# Editing a nanobody against a bacterial sulfurtransferase

The starting design is a 119-residue nanobody whose three CDR loops sit against a mostly helical face of a bacterial sulfurtransferase.

Target sequence: MALEVNGKTVEVTENGYLVNQEDWTEAVGQAVADADKLEMTEKHWDIVNYLRDAHFNEGGAEPNERTIMKEMSKKWGAKASSKDMYNMFPGMPSKQGRKIAGLSQSTRKGGY

Starting nanobody: DVQLVESGGGLVQAGGSLRLSCAASGFTFRFYSMYWGRQAPGKGREWVSGIRSYSGDKAYASSVKGRFTISRDNAKNTLYLQMNNLKPEDTALYYCARSLGFGGRPDYWGQGTQVTVSS

Predicted complex (target, then binder):
């Protein structure tokens, strides 16, 4: 399966995950979000940036929902509730956000 | 196209200060860790300083720690290097570079700006 991004074909899995992480750009992330019919805001990109940072700089870490909420509450200076997170990412930040971030599908049991 | 354009170099006396800038375009600056490197005449490239994407964590080569300060302004897509108490051995071509991971191999770098420190 493939996405078209800036005239280039980008390969994705049947679940919409990038096959090659090196293909990722913000434009690719936007195309993945568009395919999910998700409107991206700066707060969405904050979560995507956090997930990518954890991956590249924390030994491939996969923050769970609670960890994401805690970090975003700190970053935004206000509580980031579970309801806020699901309103932003109907497919959950730890899963849908990870897909948009161009990272592999999570294998965490029960963590999504 | 990706561009990294360094500026702010020049001739300065030992003990002086300079502030280098690196203007980034053609990519999403905030998603990249950024570095300063330098190359003195007849020598290989030397890593100088880095600043992590997202967290903003900073690192310095031991030779510049305490004298140089790296910073970034994501709203202006600009990387900075404040260089204080400059020494003749700091004379080099200074270039910025980008990488996805902090401590990772840069995948793009600029042409550089010359810094010359006279004794």

In CDR1, Thr28 and Arg30 meet the target's Glu26 and Glu42, while Phe31 lies against its Trp24 and Trp45. In CDR2, Arg52 pairs with the target's Asp53 and Glu58, and Tyr54 rests between helices. CDR3 adds Leu100 on target Phe56 and a hydrogen bond from the Phe102 backbone to target Asn57.

Numbering runs sequentially along each chain and follows no antibody scheme. All structures and binding outcomes here are predictions, with no experiment behind them.

## 1. F31Y

This edit adds a hydroxyl to binder Phe31, whose ring lies against the target's Trp24, Trp45, Val48, Asn49 and Arg52. With F31Y, the binder is predicted to bind far less avidly than the baseline, here the starting design. No reliable pose emerges, but the partly hydrophobic site plausibly lacks room or a partner for the hydroxyl.

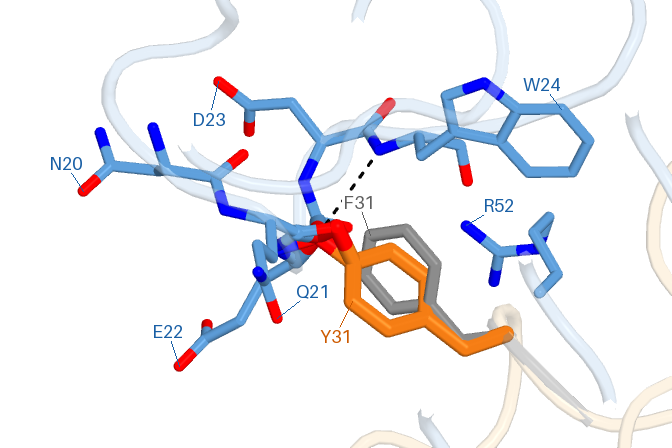
F31Y overlaid in the new pose, with the old side chain gray, the new one orange and target residues, including Trp24 and Arg52, blue. These views use one predicted model apiece and draw its polar contacts as dashes; the text follows the consensus of the predictions, so the two can differ.

## 2. R30F

Binder Arg30 forms a salt bridge with target Glu42 and leans on Trp45. Introduced here, R30F gives a computed affinity that is severely compromised. The pose is uncertain; phenylalanine could in principle stack on tryptophan, but cannot replace the charge pairing.

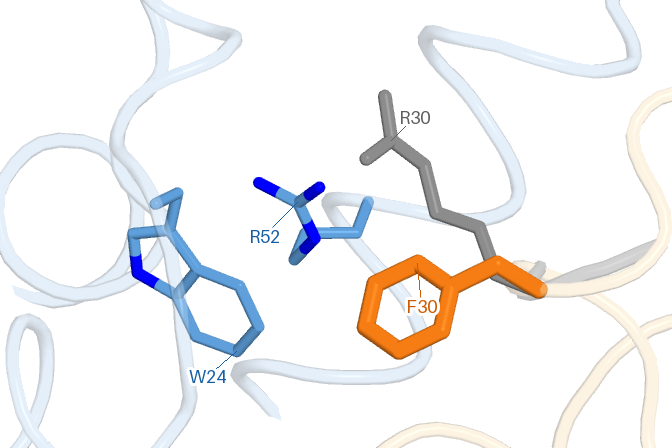
R30F overlaid in the new pose, with target Trp24 and Arg52.

## 3. F31T/Y54T

Threonine replaces both binder Phe31, on the target's tryptophans, and binder Tyr54, which touches target Asn49, Tyr50, Asp53, Glu71, Met72 and Lys75. The design is a much weaker predicted hit than the baseline. It cannot be placed reliably, probably because so much aromatic surface is gone, though neither edit can be singled out.

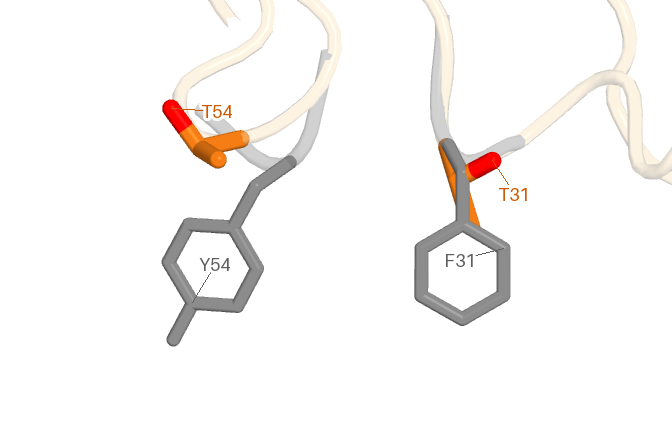
F31T/Y54T, with the old binder overlaid on the new pose.

## 4. Y54S

Besides its broad packing, binder Tyr54 hydrogen-bonds to target Glu71. With Y54S, the binder is expected to bind much less avidly. Its new contacts are uncertain, but serine is probably too short to fill the site or put its hydroxyl in the same place.

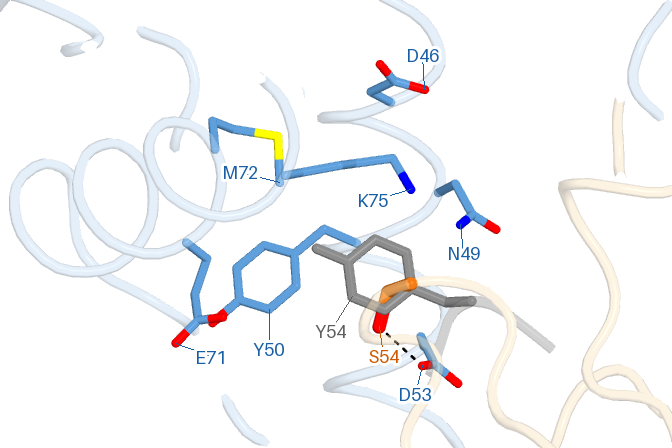
Y54S with target residues including Tyr50, Glu71, Met72 and Lys75.

## 5. Y54A

Alanine removes both the ring of binder Tyr54 and the hydroxyl that meets target Glu71. The edit gives a sharply reduced modelled affinity. No dependable pose is found, and together with Y54S this suggests that the site needs a large side chain.

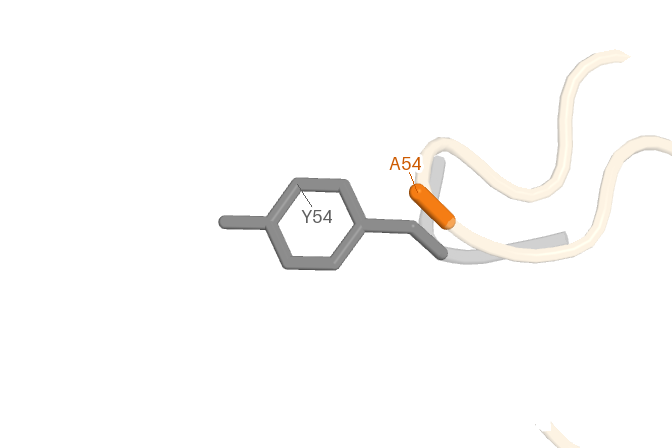
Y54A, with the old binder overlaid on the new pose.

## 6. S55N

Binder Ser55 only grazes target Asp53. The binder with S55N is a far weaker predicted hit than the baseline. Its placement is unclear, and so light an original contact does not explain the drop.

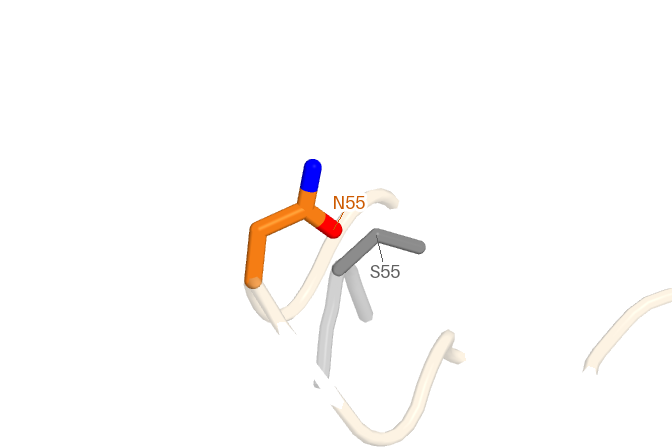
Close-up of S55N on the binder.

## 7. R30K

Lysine keeps the positive charge of binder Arg30, which meets target Glu42 and Trp45. With R30K, the binder is predicted to hold the target far less tightly. There is no trustworthy pose, but arginine's reach and flat guanidinium group seem to matter beyond charge alone.

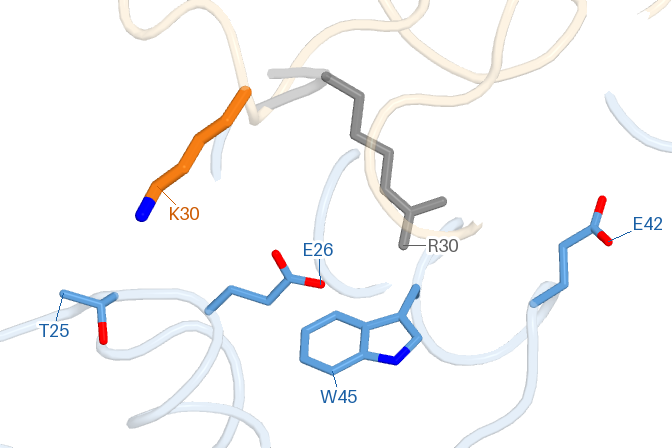
R30K with target Thr25, Glu26, Glu42 and Trp45.

## 8. R52K

Binder Arg52 forms salt bridges with target Asp53 and Glu58 and rests on Asn57. R52K gives a heavily compromised computed affinity. The pose is unresolved; lysine's single amine may span neighboring carboxylates less well than a guanidinium does.

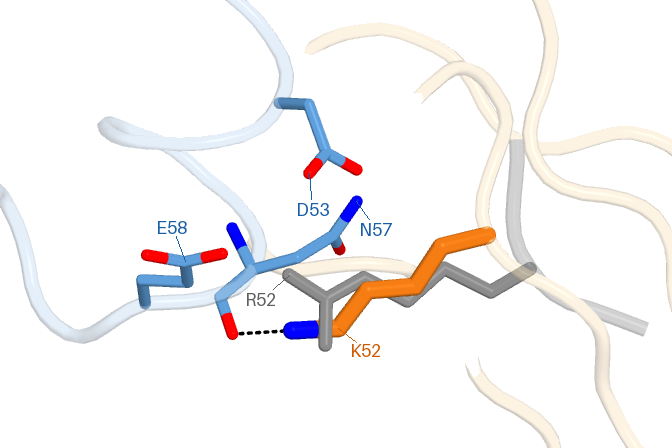
R52K with target Asp53, Asn57 and Glu58.

## 9. T28S

This edit removes a methyl group from binder Thr28, which touches and hydrogen-bonds to target Glu26. The design is a far stronger predicted hit and becomes the baseline. Ser28 keeps the hydrogen bond. Losing the branch may let CDR1 settle better, although this residue's contacts do not explain the size of the gain.

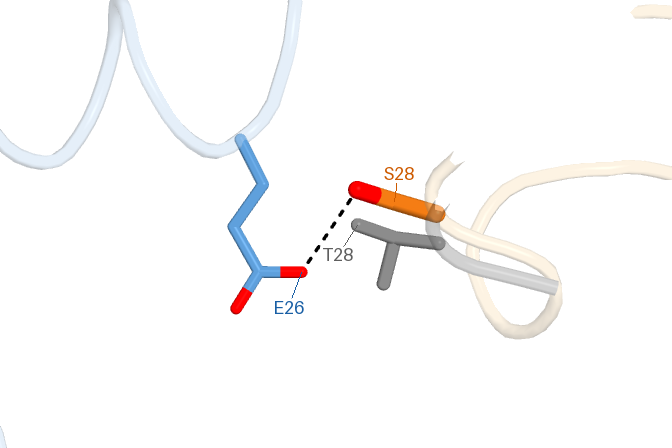
T28S with target Glu26.

## 10. R52K/G101T

Binder Arg52 bridges target Asp53 and Glu58, while binder Gly101 brushes target Phe56 and Asn57. With R52K/G101T, the binder is expected to bind far less avidly than the baseline. Lys52 retains only a faint contact with Glu58, and Thr101 touches as lightly as glycine. The lost salt bridges are a likely cause, in line with design 8.

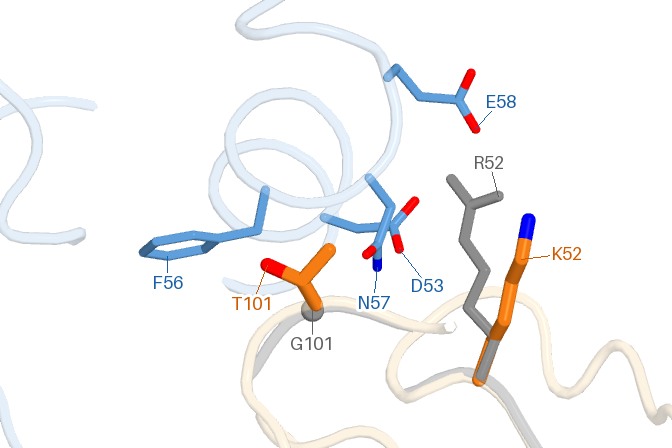
R52K/G101T with target Asp53, Phe56, Asn57 and Glu58.

## 11. R52N/G101H

Asparagine replaces binder Arg52 at the target's acidic pair, and histidine replaces binder Gly101 near target Phe56 and Asn57. These edits give a much lower predicted affinity. No clear pose results. A short, neutral side chain cannot form those salt bridges, though the histidine may also contribute.

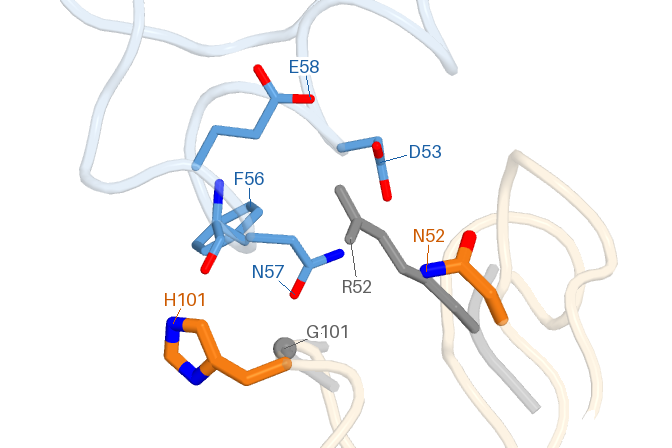
R52N/G101H with target Asp53, Phe56, Asn57 and Glu58.

## 12. F31Y/S99G

In this baseline, binder Phe31 touches target Glu26 as well as the tryptophan patch, while binder Ser99 makes no lasting target contact. The binder with F31Y/S99G is a much weaker modelled hit. Its pose is uncertain, and S99G apparently does not offset the penalty seen for F31Y alone.

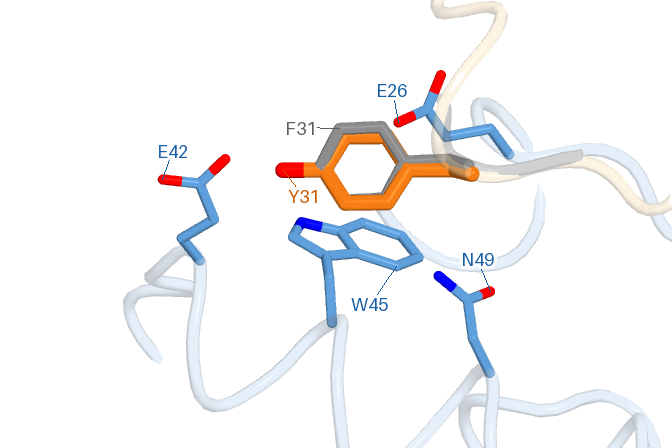
F31Y overlaid in the new pose, with target Glu26, Glu42, Trp45 and Asn49.

## 13. R30K/L100F

Binder Arg30 now pairs with target Glu26 and Glu42, lies on Trp45 and makes a backbone hydrogen bond to Asn49. Binder Leu100 rests on target Phe56. With R30K/L100F, predicted binding is far less avid. No reliable contacts emerge. R30K could account for the loss, as in design 7, so the effect of L100F remains unknown.

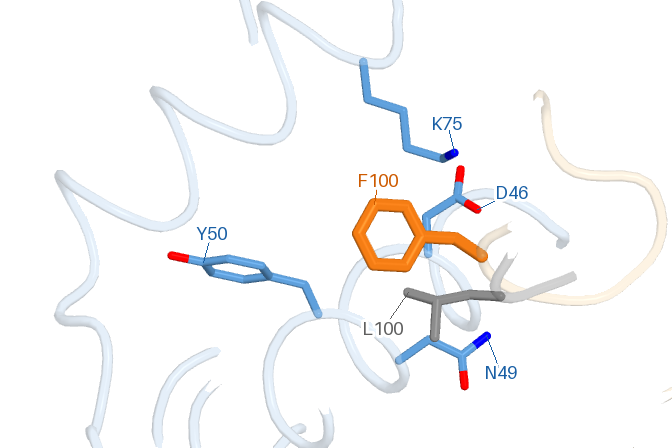
L100F overlaid in the new pose, with target Asp46, Asn49, Tyr50 and Lys75.

## 14. D57K/G104S

Neither Asp57 nor Gly104 of the binder touches the target consistently. Introduced together, D57K/G104S give an improved computed affinity, and both join T28S in the baseline.

The new residues also make no steady contact, but the interface shifts. Binder Arg52 now packs against target Asp53, which also gains hydrogen bonds from binder Ser53 and the Ser55 backbone. Binder Phe31 loses touch with target Val48 and Arg52. A more positive CDR2 may suit this acidic patch, but the two edits are not tested separately.

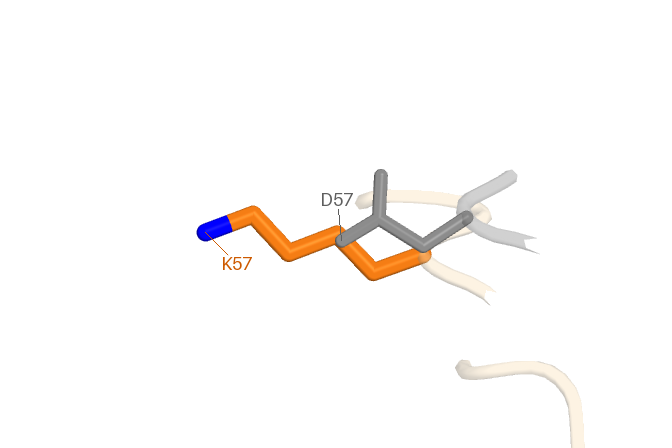
Close-up of D57K on the binder.

## 15. R30V

Valine replaces binder Arg30, the partner of target Glu26, Glu42 and Trp45. The design is a far weaker predicted hit than the baseline. It has no well-defined pose. As with phenylalanine and lysine, the likely problem is that valine lacks arginine's combination of length, charge and flat surface.

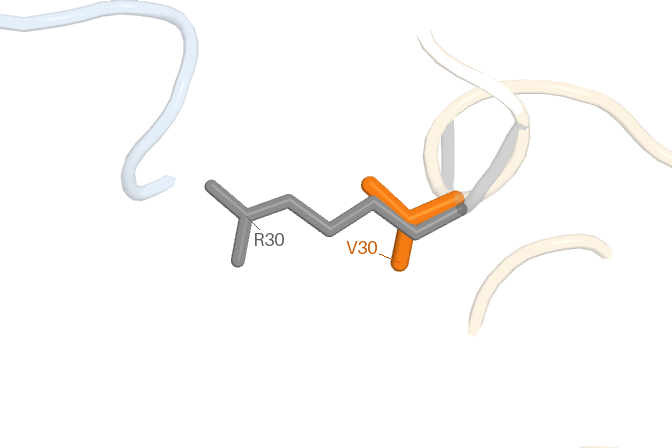
R30V, with the old binder overlaid on the new pose.

## 16. S33L

Binder Ser33 makes only glancing contact with target Asn57. With S33L, the binder is predicted to bind more avidly, and the edit is carried forward. Leu33 also just brushes Asn57, so direct contacts do not explain the gain; it may help support the neighboring loops.

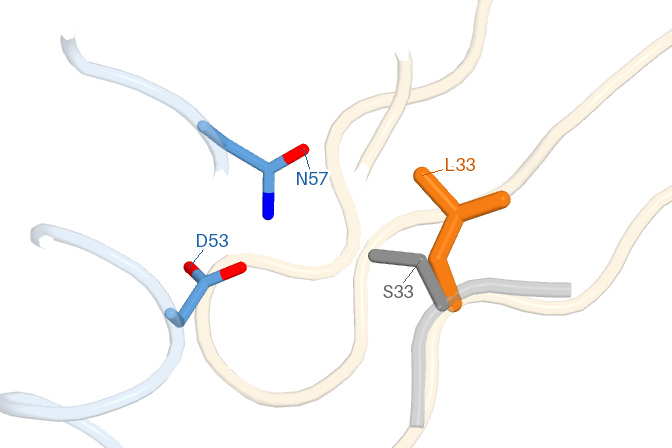
S33L with target Asp53 and Asn57.

## 17. S28P/R52Y

Binder Ser28 hydrogen-bonds to target Glu26, and binder Arg52 engages target Asp53, Asn57 and Glu58. S28P/R52Y gives a modelled affinity far below the baseline's. The binder cannot be placed with confidence. Proline removes a hydroxyl and tyrosine removes a charge, so either or both could be responsible.

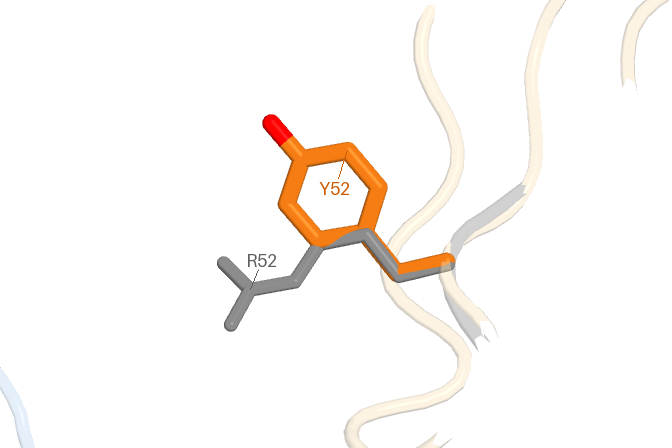
R52Y, with the old binder overlaid on the new pose.

## 18. S55V

Binder Ser55 now makes a backbone hydrogen bond to target Asp53. The binder with S55V is a much weaker predicted hit than the baseline. Val55 has no lasting contact with the target. Since asparagine also fares poorly here, the loop may need a small residue to hold its shape.

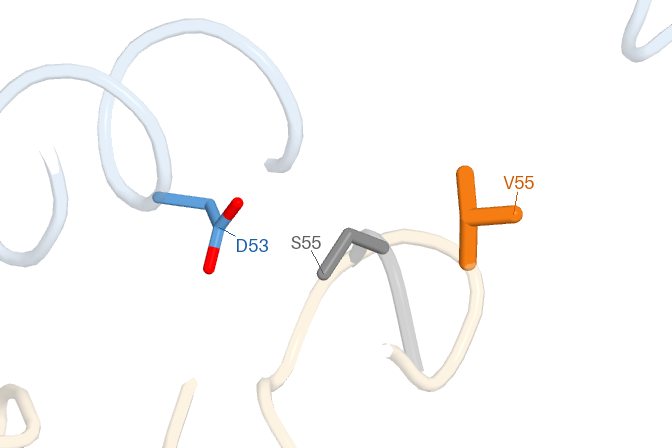
S55V with target Asp53.

## The best design and what the target favors

The best design carries T28S/S33L/D57K/G104S. Its interface is confidently modelled, and it is predicted to bind far better than the start.

Final nanobody: DVQLVESGGGLVQAGGSLRLSCAASGFSFRFYLMYWGRQAPGKGREWVSGIRSYSGKKAYASSVKGRFTISRDNAKNTLYLQMNNLKPEDTALYYCARSLGFGSRPDYWGQGTQVTVSS

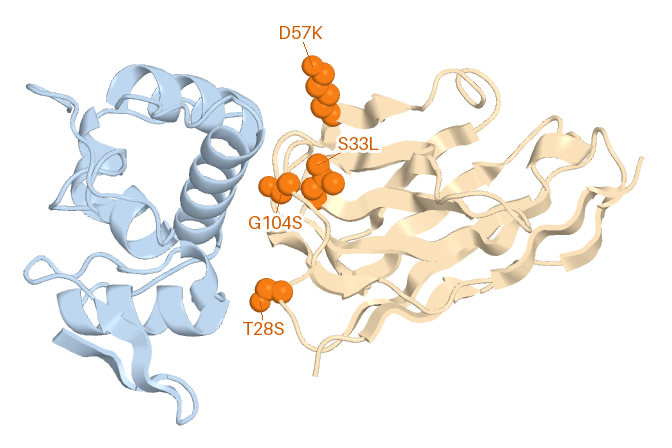
The final complex, with the target pale blue, the binder pale orange and side chains that differ from the start as orange spheres.

The predictions favor a binder that meets this target's acidic residues with arginines and its nonpolar patches with aromatic rings. Binder Arg30 serves target Glu26, Glu42 and Trp45, and binder Arg52 serves target Asp53 and Glu58. Position 31 prefers phenylalanine against the target's tryptophans, while position 54 prefers tyrosine, which packs broadly and reaches target Glu71. In CDR3, Leu100 and the Phe102 backbone hold target Phe56 and Asn57, though neither is tested alone.

Around this core, the predictions favor small serines at binder positions 28 and 55, leucine at 33, and Lys57 together with Ser104. They disfavor replacing either arginine, even with lysine, as well as adding a hydroxyl to Phe31, shrinking Tyr54 or enlarging Ser55.